# Fitting a helical minibinder to a cytidine deaminase

This site on a Peptoniphilaceae cytidine deaminase poses a problem of mixed chemistry. It is built largely from loops, where aromatic rings lie among small polar side chains, acidic groups and backbone atoms that need hydrogen-bond partners. A binder has to cover the oily surfaces while accommodating the polar groups between them.

Target sequence: MEIKDLIKLAIEAKKHSYSPYSKFKVGASVEMEDGSVYNGCNIENSAYSPTNCAERTAIFKAVSEGKRKIKKIAIVSDGENVFPCGVCRQVIREFEDDTKIIIANSVDDYKIYSFEEMLPHSFHLI

Starting minibinder, 87 residues: HSSRERRIMRRIVRRIEELLRNNGSDPFELDVLLEQLADRLLARLRRRGRDTYDLIKRKYKIKYAIRQMKYEDAERMLREVAREYRV

Structure prediction before any mutation:
């Protein structure tokens, strides 16, 4: 799937966000190595700790169907340049295999990162 | 017990501040500590019959500030929470 098409799916997924506490919507679309695609949105919780990021929602759908290796993941939100949280970085790491991480503001405004660029000791945006 | 909990929370806050000042250098630890702090404060509020809605909103705002790499904003919001909730 083309990167822009994956971003479009993430934008559609974002519309289903359950974010009554933050009002901050996040969408994600993951393409697995076999070409299958799974979508997710953030799902907030009043107890906080049961919260699920859009990234985990999409990845866990894929893994629950027996998929294991992430080819690409697109993340889009109500904000700009929204990166995976630390927990979601760990989840991506578990299934990472030369994965492209797309941080998208729109279908025409995005950047592509390797997972290594997301590691704490190698990650420098400032 | 009550003073022990405050000491634990203050230690968590100081470690979070350290990570934020170092540009979020350990994202996993940062997330875990923020969750631990929130869980402890929510438990305290619930035991005292106090509303939890404001704290939950502020925790999510700190989360999304961090996800946008706005570490100074996140630190300012964390300090405000710590002050207002007597950490």
């Amino acid at each position: 799937m083309e990167i822009k098409d994956l971003i479009k799916l993430a934008i559609e997924a974002k519309k289903h966000s359950y974010s009554p506490y933050s009002k901050f919507k996040v969408g994600a679309s993951v393409e697995m190595e076999d070409g299958s695609v799974y979508n997710g949105c953030n799902i907030e919780n009043s107890a906080y700790s049961p919260t699920n990021c859009a990234e985990r929602t999409a990845i866990f759908k894929a893994v629950s169907e027996g998929k294991r290796k992430i080819k690409k993941i697109a993340i889009v939100s109500d904000g700009e340049n929204v990166f995976p949280c630390g927990v979601c970085r760990q989840v991506i790491r578990e299934f990472e295999d030369d994965t492209k991480i797309i941080i998208a503001n729109s279908v025409d405004d995005y950047k592509i990162y390797s997972f290594e660029e997301m590691l704490p000791h190698s990650f420098h945006l400032i | 017990h009550s003073s022990r909990e405050r000491r634990i929370m203050r230690r968590i806050v100081r470690r979070i501040e350290e990570l934020l000042r170092n540009n979020g250098s350990d994202p996993f630890e940062l997330d875990v500590l923020l969750e631990q702090l929130a869980d402890r404060l929510l438990a305290r509020l619930r035991r005292r019959g106090r509303d939890t809605y404001d704290l939950i909103k502020r925790k999510y705002k700190i989360k999304y500030a961090i996800r946008q790499m706005k570490y100074e904003d996140a630190e300012r919001m964390l300090r405000e929470v710590a002050r207002e909730y007597r950490v």

All the structures, and every gain, loss or lack of change described here, were computational estimates rather than measurements.

The binder presented its second and third helices to the target. A script chose the mutations, always in the binder, and each candidate was built from and compared with the best design so far, the working design. Because mutations came in groups, the reasons offered are inferences.

## Y53V and Y60R

Both tyrosines, on helix 3, lay against target Y21. Y60 also touched target S22, E44, Y48 and T51, and hydrogen-bonded to T51 and the N45 backbone. The modelled interaction got much weaker. V53 had no stable partner, while R60 kept the backbone bond but packed against only Y21 and Y48. Neither replacement seemed able to cover the surface that a ring had covered.

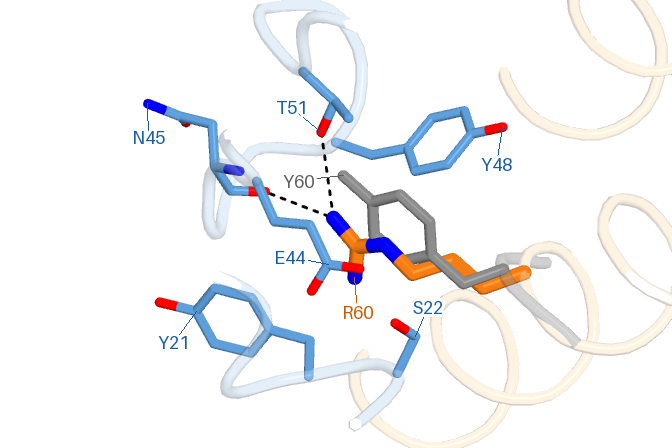
Y60R near target Y21, E44, Y48 and T51, with the old side chain gray, the new one orange and target residues blue. Dashes in these pictures mark polar contacts in a single prediction; a bond that most other predictions lack is treated as absent in the text.

## F28Y, L42A and R67K

On helix 2, F28 rested on target V87 and Q90, and L42 grazed A47 and Y48. On helix 3, R67 formed a salt bridge with target E55, packed against V82 and C85, and bonded to the F83 backbone. This candidate was predicted to bind worse. K67 preserved all of those interactions, Y28 added target G86, and A42 lost touch. The contacts did not clearly explain the decline.

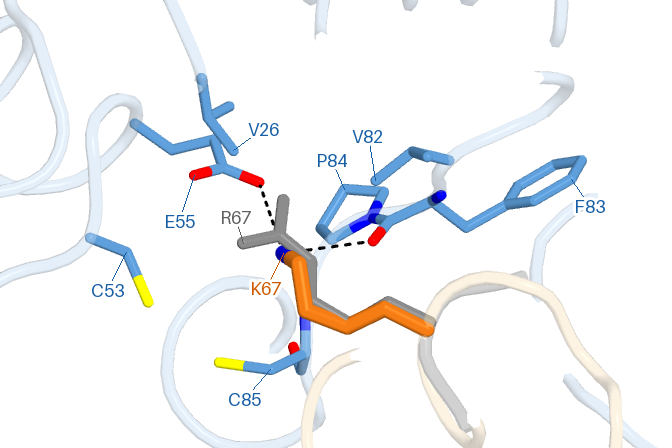
R67K beside target E55, V82, F83 and C85.

## D26E and A38S

Binder D26 sat in a loop without a steady partner, and A38, on helix 2, only brushed target Y48. Predicted binding was essentially unchanged. E26 just reached target H121 and S38 settled against Y48, apparently too little to matter. The starting sequence remained the working design.

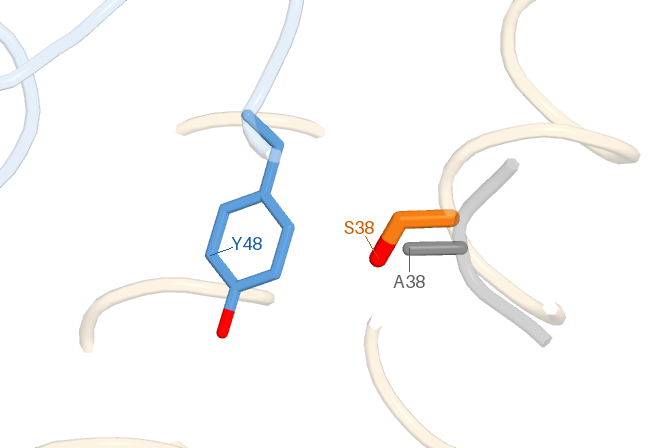
A38S next to target Y48.

## D26E, I56R and Y64Q

D26 had no lasting contact. On helix 3, I56 touched target Y21 and S46, while Y64 lay against S22 and F24 and hydrogen-bonded to N42. The result was a far weaker modelled interaction. Binder R56 retained only S46, and Q64 only F24. Since D26E had been tolerated in the previous candidate, the lost packing and hydrogen bond on helix 3 were the likelier causes.

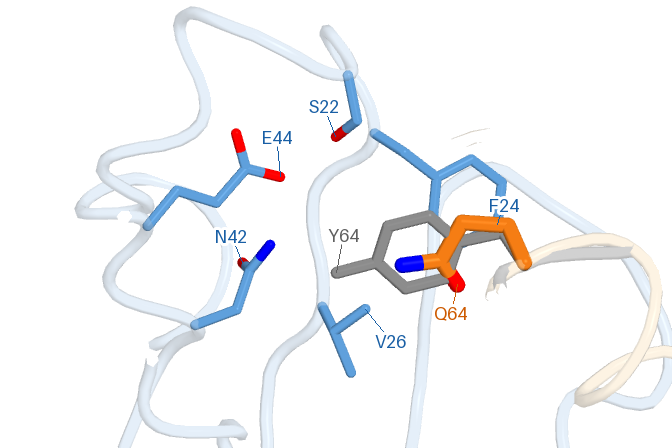
Y64Q among target S22, F24 and N42.

## N23L, Y53W and Y60R

Binder N23 was a loop residue with no regular target contact, Y53 touched target Y21, and Y60 occupied the niche between Y21 and Y48. Predicted binding fell sharply, and no reliable pose emerged from which to read contacts. Y60R had now appeared in two large losses, which cast suspicion on it without isolating it.

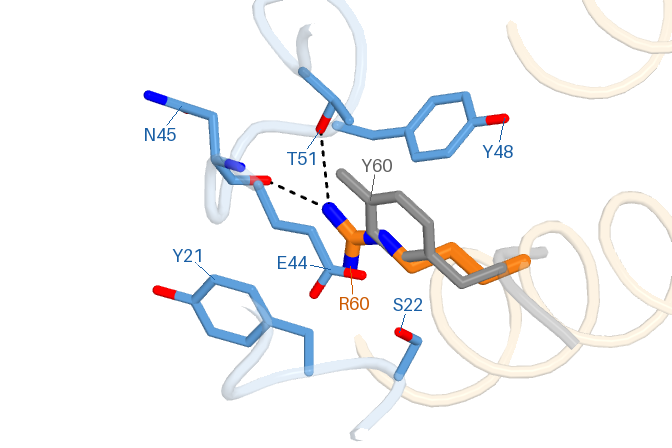
Y60R with target Y21, E44, N45 and Y48.

## D39A, Y60K and R67M

D39, on helix 2, skimmed target A47 and S49, Y60 filled its niche, and R67 paired with target E55. This combination was predicted to bind much worse, and its placement was too uncertain to interpret. Removing both a well-packed ring and a salt bridge may have left too little to locate helix 3.

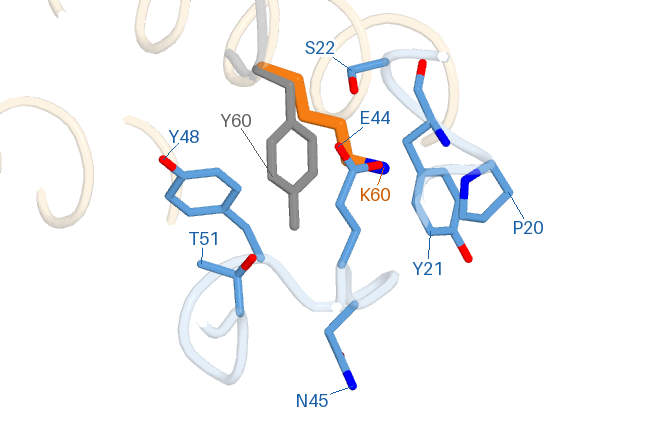
Y60K laid onto the earlier design's pose, near target Y21, E44 and Y48.

## I56L, K57S and Y60F

All three residues touched target Y21 from helix 3. I56 also met S46, and Y60 made its broad contacts and two hydrogen bonds. The modelled interaction got stronger, and this became the working design.

F60 packed against the same five target residues without those bonds, suggesting that the ring mattered more than the hydroxyl. L56 extended its reach to target Y48, and S57 bonded to the Y21 backbone. Nearby, binder Y53 gained hydrogen bonds to target K23 and the P20 backbone, and Y64 gained one to E44. The group seemed to fit the loops more closely, though no single mutation could be credited.

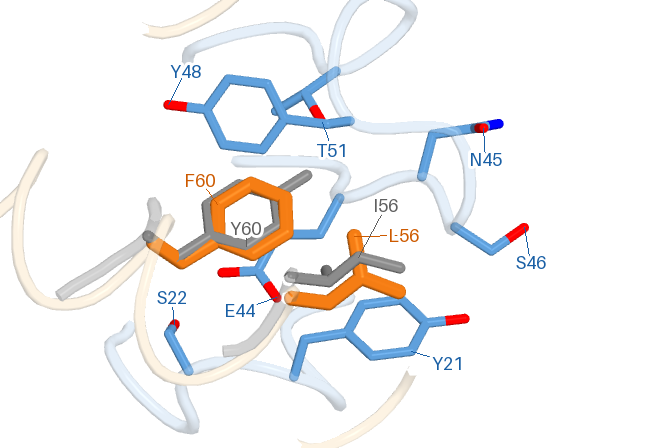
Y60F and I56L against target Y21, S46, Y48 and T51.

## F28L and Y64R

In the new working design, F28 covered target G86, V87 and Q90, while Y64 touched S22 and F24 and bonded to N42 and E44. Swapping them weakened the modelled interaction. L28 lost G86, and R64 kept only F24, forming no salt bridge with E44. The rings probably matched these surfaces better than either aliphatic chain.

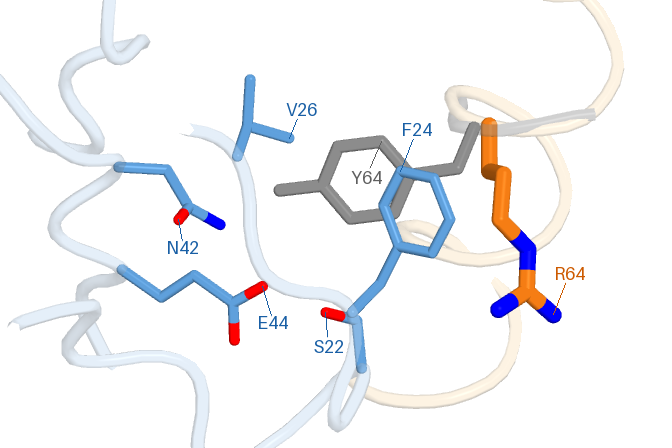
Y64R near target F24, N42 and E44.

## E35V, L56Y and Q68H

Binder E35 lay on target Y48 and S49, and L56 on Y21, S46 and Y48. Q68 touched target F24 and V82 and bonded to the E80 backbone. The candidate was predicted to bind far worse and had no dependable pose. Tyrosine may have crowded position 56, but there were no contacts to test that idea.

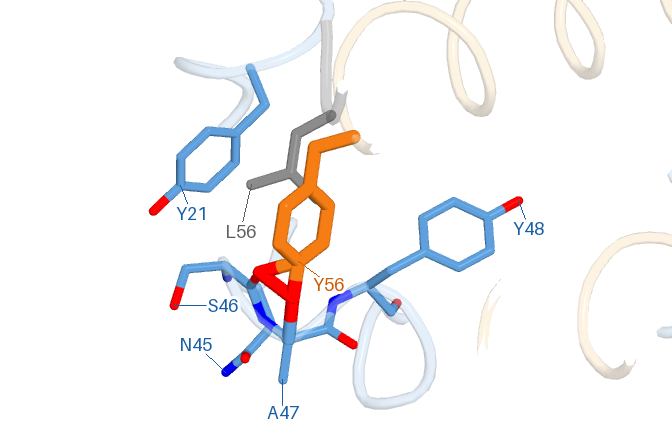
L56Y beside target Y21, S46 and Y48.

## F60D and K63I

F60 sat between target Y21 and Y48, close to E44. Binder K63 touched target C85 and lay near the like charge of target R56. A large drop in predicted binding followed. D60 packed only against S22 and put a carboxylate beside E44, while I63 merely grazed Y48. Lost ring packing and the new repulsion plausibly outweighed any relief from removing the lysine.

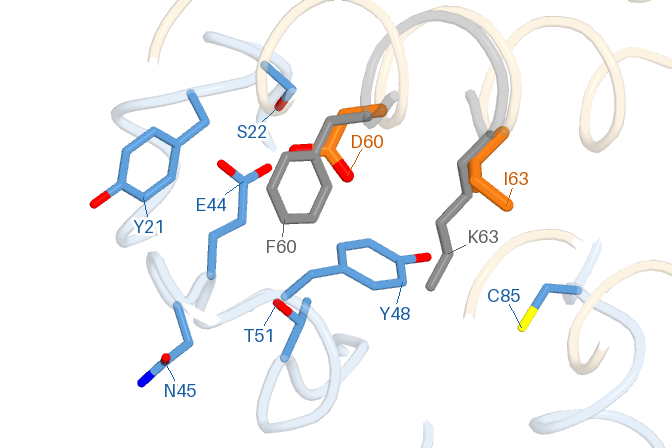
F60D and K63I with target S22, E44, Y48 and C85.

## Y53V, L56I and F60I

All three residues packed against target Y21, with Y53 also bonding to P20 and K23, L56 reaching S46 and Y48, and F60 spanning its niche. The modelled interaction became much weaker. V53 lost contact, I56 gave up S46, and I60 touched only S22 and Y48. Hydrophobicity alone appeared insufficient, perhaps because these beta-branched side chains lacked the reach of those they replaced.

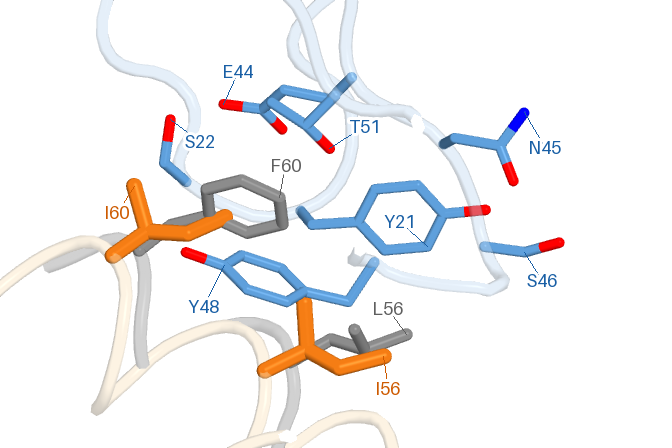
F60I and L56I near target Y21, S22, S46 and Y48.

## F28Q, S57N and Y64K

F28 rested on target G86, V87 and Q90, S57 bonded to the Y21 backbone, and Y64 bridged S22, F24, N42 and E44. With these mutations the binder was predicted to bind much worse. N57 preserved its bond, but Q28 retained only Q90 and K64 only F24, pointing to the missing rings. Glutamine, arginine and lysine at 64 had all shed the same bond to target N42.

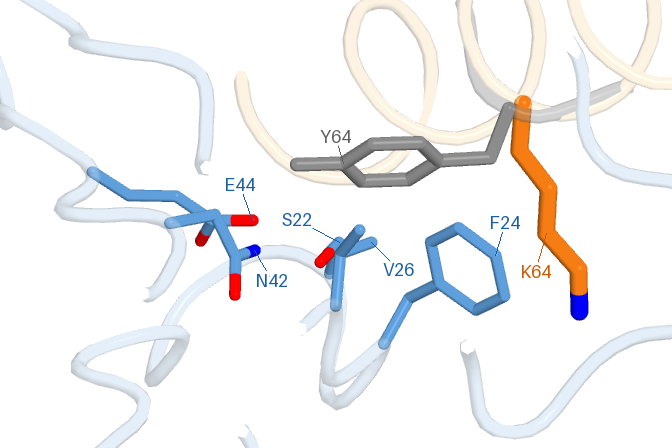
Y64K among target S22, F24, N42 and E44.

## F28Y and L56H

F28 covered target G86, V87 and Q90, and L56 lay against Y21, S46 and Y48. The modelled interaction weakened greatly. Y28 lost G86, while H56 gained a bond to the S46 backbone but let go of Y48. A polar ring may have been a poor substitute for leucine between two target tyrosines, although F28Y had also featured in an earlier loss.

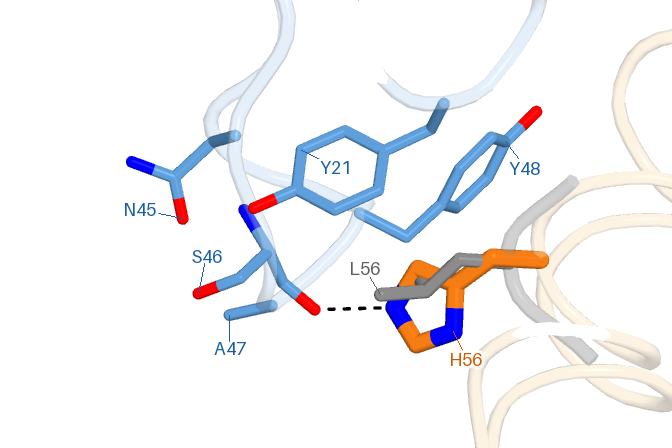
L56H beside target Y21, S46 and Y48.

## D31L, E35W and R46A

On helix 2, D31 touched target C85 and V87 and bonded to the backbone of G86 and V87. E35 lay on target Y48 and S49, and R46 bonded to the S46 backbone. This candidate was predicted to bind far worse, and its pose shifted. L31 only brushed target F83 and P84, W35 moved onto C85 and G86, and A46 lost contact. Aspartate suits the exposed backbone NH groups at the start of a helix, so replacing it may have released an anchor, with the bulky tryptophan adding to the displacement.

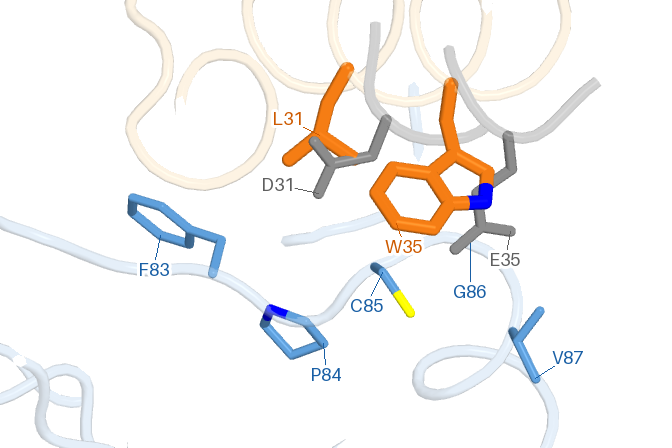
D31L and E35W near target F83 through V87, with the old binder laid onto the new pose.

## D39Q and L42V

Binder D39 lightly touched target A47 and S49, and L42 packed against A47. Predicted binding got worse. Q39 gained a hydrogen bond to S49, but V42 left A47 and only grazed S46, and binder K59 came off target Y48. As with alanine, a shorter residue at 42 may have left this edge underfilled.

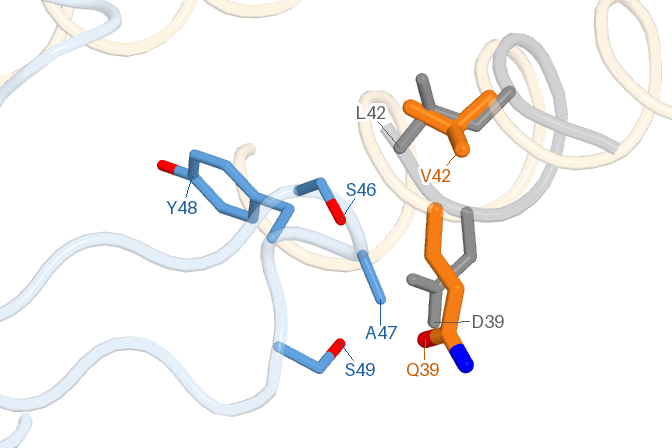
D39Q and L42V along target S46, A47 and S49.

## E5N, E35M and M69R

E5, on helix 1, had no steady partner. E35 touched target Y48 and S49, and M69, in the loop after helix 3, touched F83 and L125. The modelled interaction came out weaker. N5 stayed uninvolved and M35 kept both contacts, while R69 held F83 but traded L125 for a bond to the M118 backbone. Placing a charge on this oily patch may have been costly.

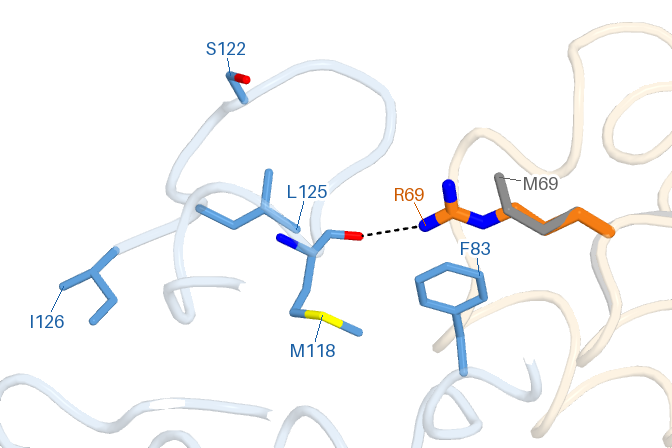
M69R near target F83, M118 and L125.

## Y53L, R67M and M69W

Y53 touched target Y21 and bonded to P20 and K23, R67 paired with E55, and M69 lay on F83 and L125. The candidate was predicted to bind worse. L53 kept only Y21, and W69 exchanged L125 for P120. M67 preserved its packing and main-chain bond but lost the salt bridge and the side-chain bond to the F83 backbone. Leaving target E55 without its partner was one plausible cost.

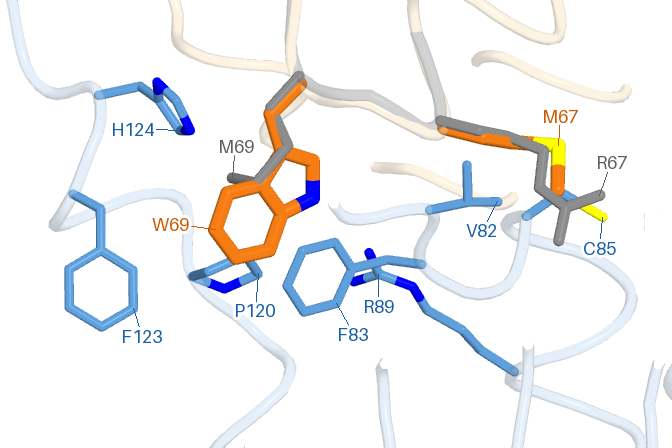
R67M and M69W with target V82, F83, C85 and P120.

## Y53H and K59L

Y53 packed against target Y21 with hydrogen bonds to P20 and K23, and K59, also on helix 3, lay on target Y48. The modelled interaction grew stronger, and both mutations entered the working design. H53 kept Y21 without the bonds, so they appeared dispensable. L59 stayed on Y48, binder L34 joined it there, and D39 bonded to target S49. A more hydrophobic surround for Y48 could explain the gain, though neither mutation was tested alone.

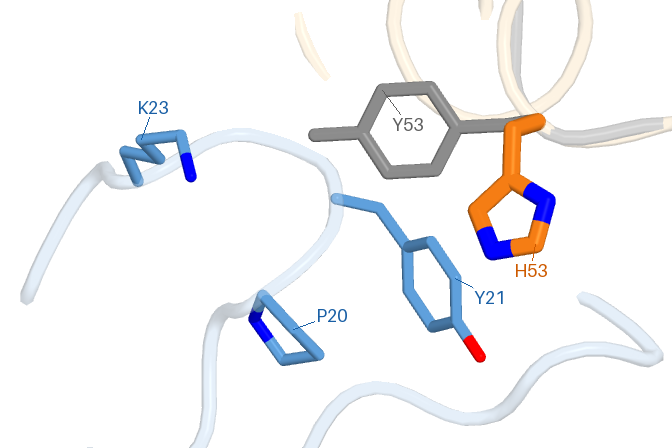
Y53H beside target P20, Y21 and K23.

## What this target asks of a binder

The best design carried Y53H, I56L, K57S, K59L and Y60F, all on helix 3. It had a confidently modelled interface and was predicted to bind far better than the starting design.

Final sequence: HSSRERRIMRRIVRRIEELLRNNGSDPFELDVLLEQLADRLLARLRRRGRDTHDLLSRLFKIKYAIRQMKYEDAERMLREVAREYRV

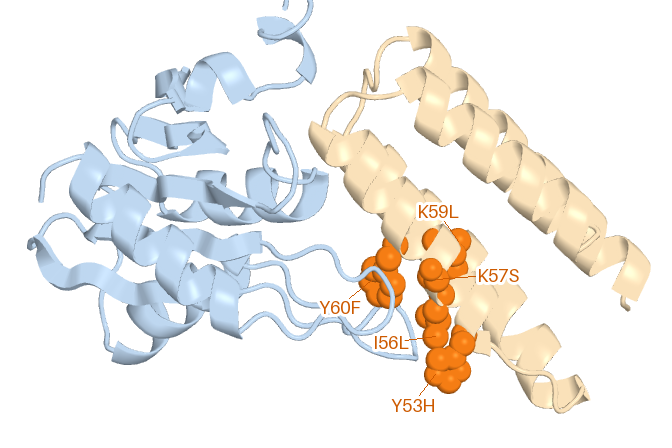
The final complex, with the target pale blue, the binder pale orange and side chains that differ from the start as orange spheres.

The predictions favored an aromatic ring at binder position 60, between target Y21 and Y48, with no need for a hydroxyl. Around it they favored leucines at 56 and 59 against Y48, and histidine at 53 and serine at 57 for the ring and backbone of Y21. Tyrosine at 64 combined packing on target F24 with a bond to N42. Further along, R67 supplied a positive charge for target E55, and M69 a nonpolar contact with F83.

On helix 2, the favored arrangement kept F28 over target V87 and Q90, D31 at the backbone of G86 and V87, and L42 against A47.

Although every mutation was judged in company, the predictions argued against charged or beta-branched residues at 60, flexible polar ones at 64, bulky or polar ones at 56, shorter ones at 42, and losing the aspartate at 31. New hydrogen bonds did not reliably make up for lost packing, and the favored designs kept the target's aromatic rings closely covered.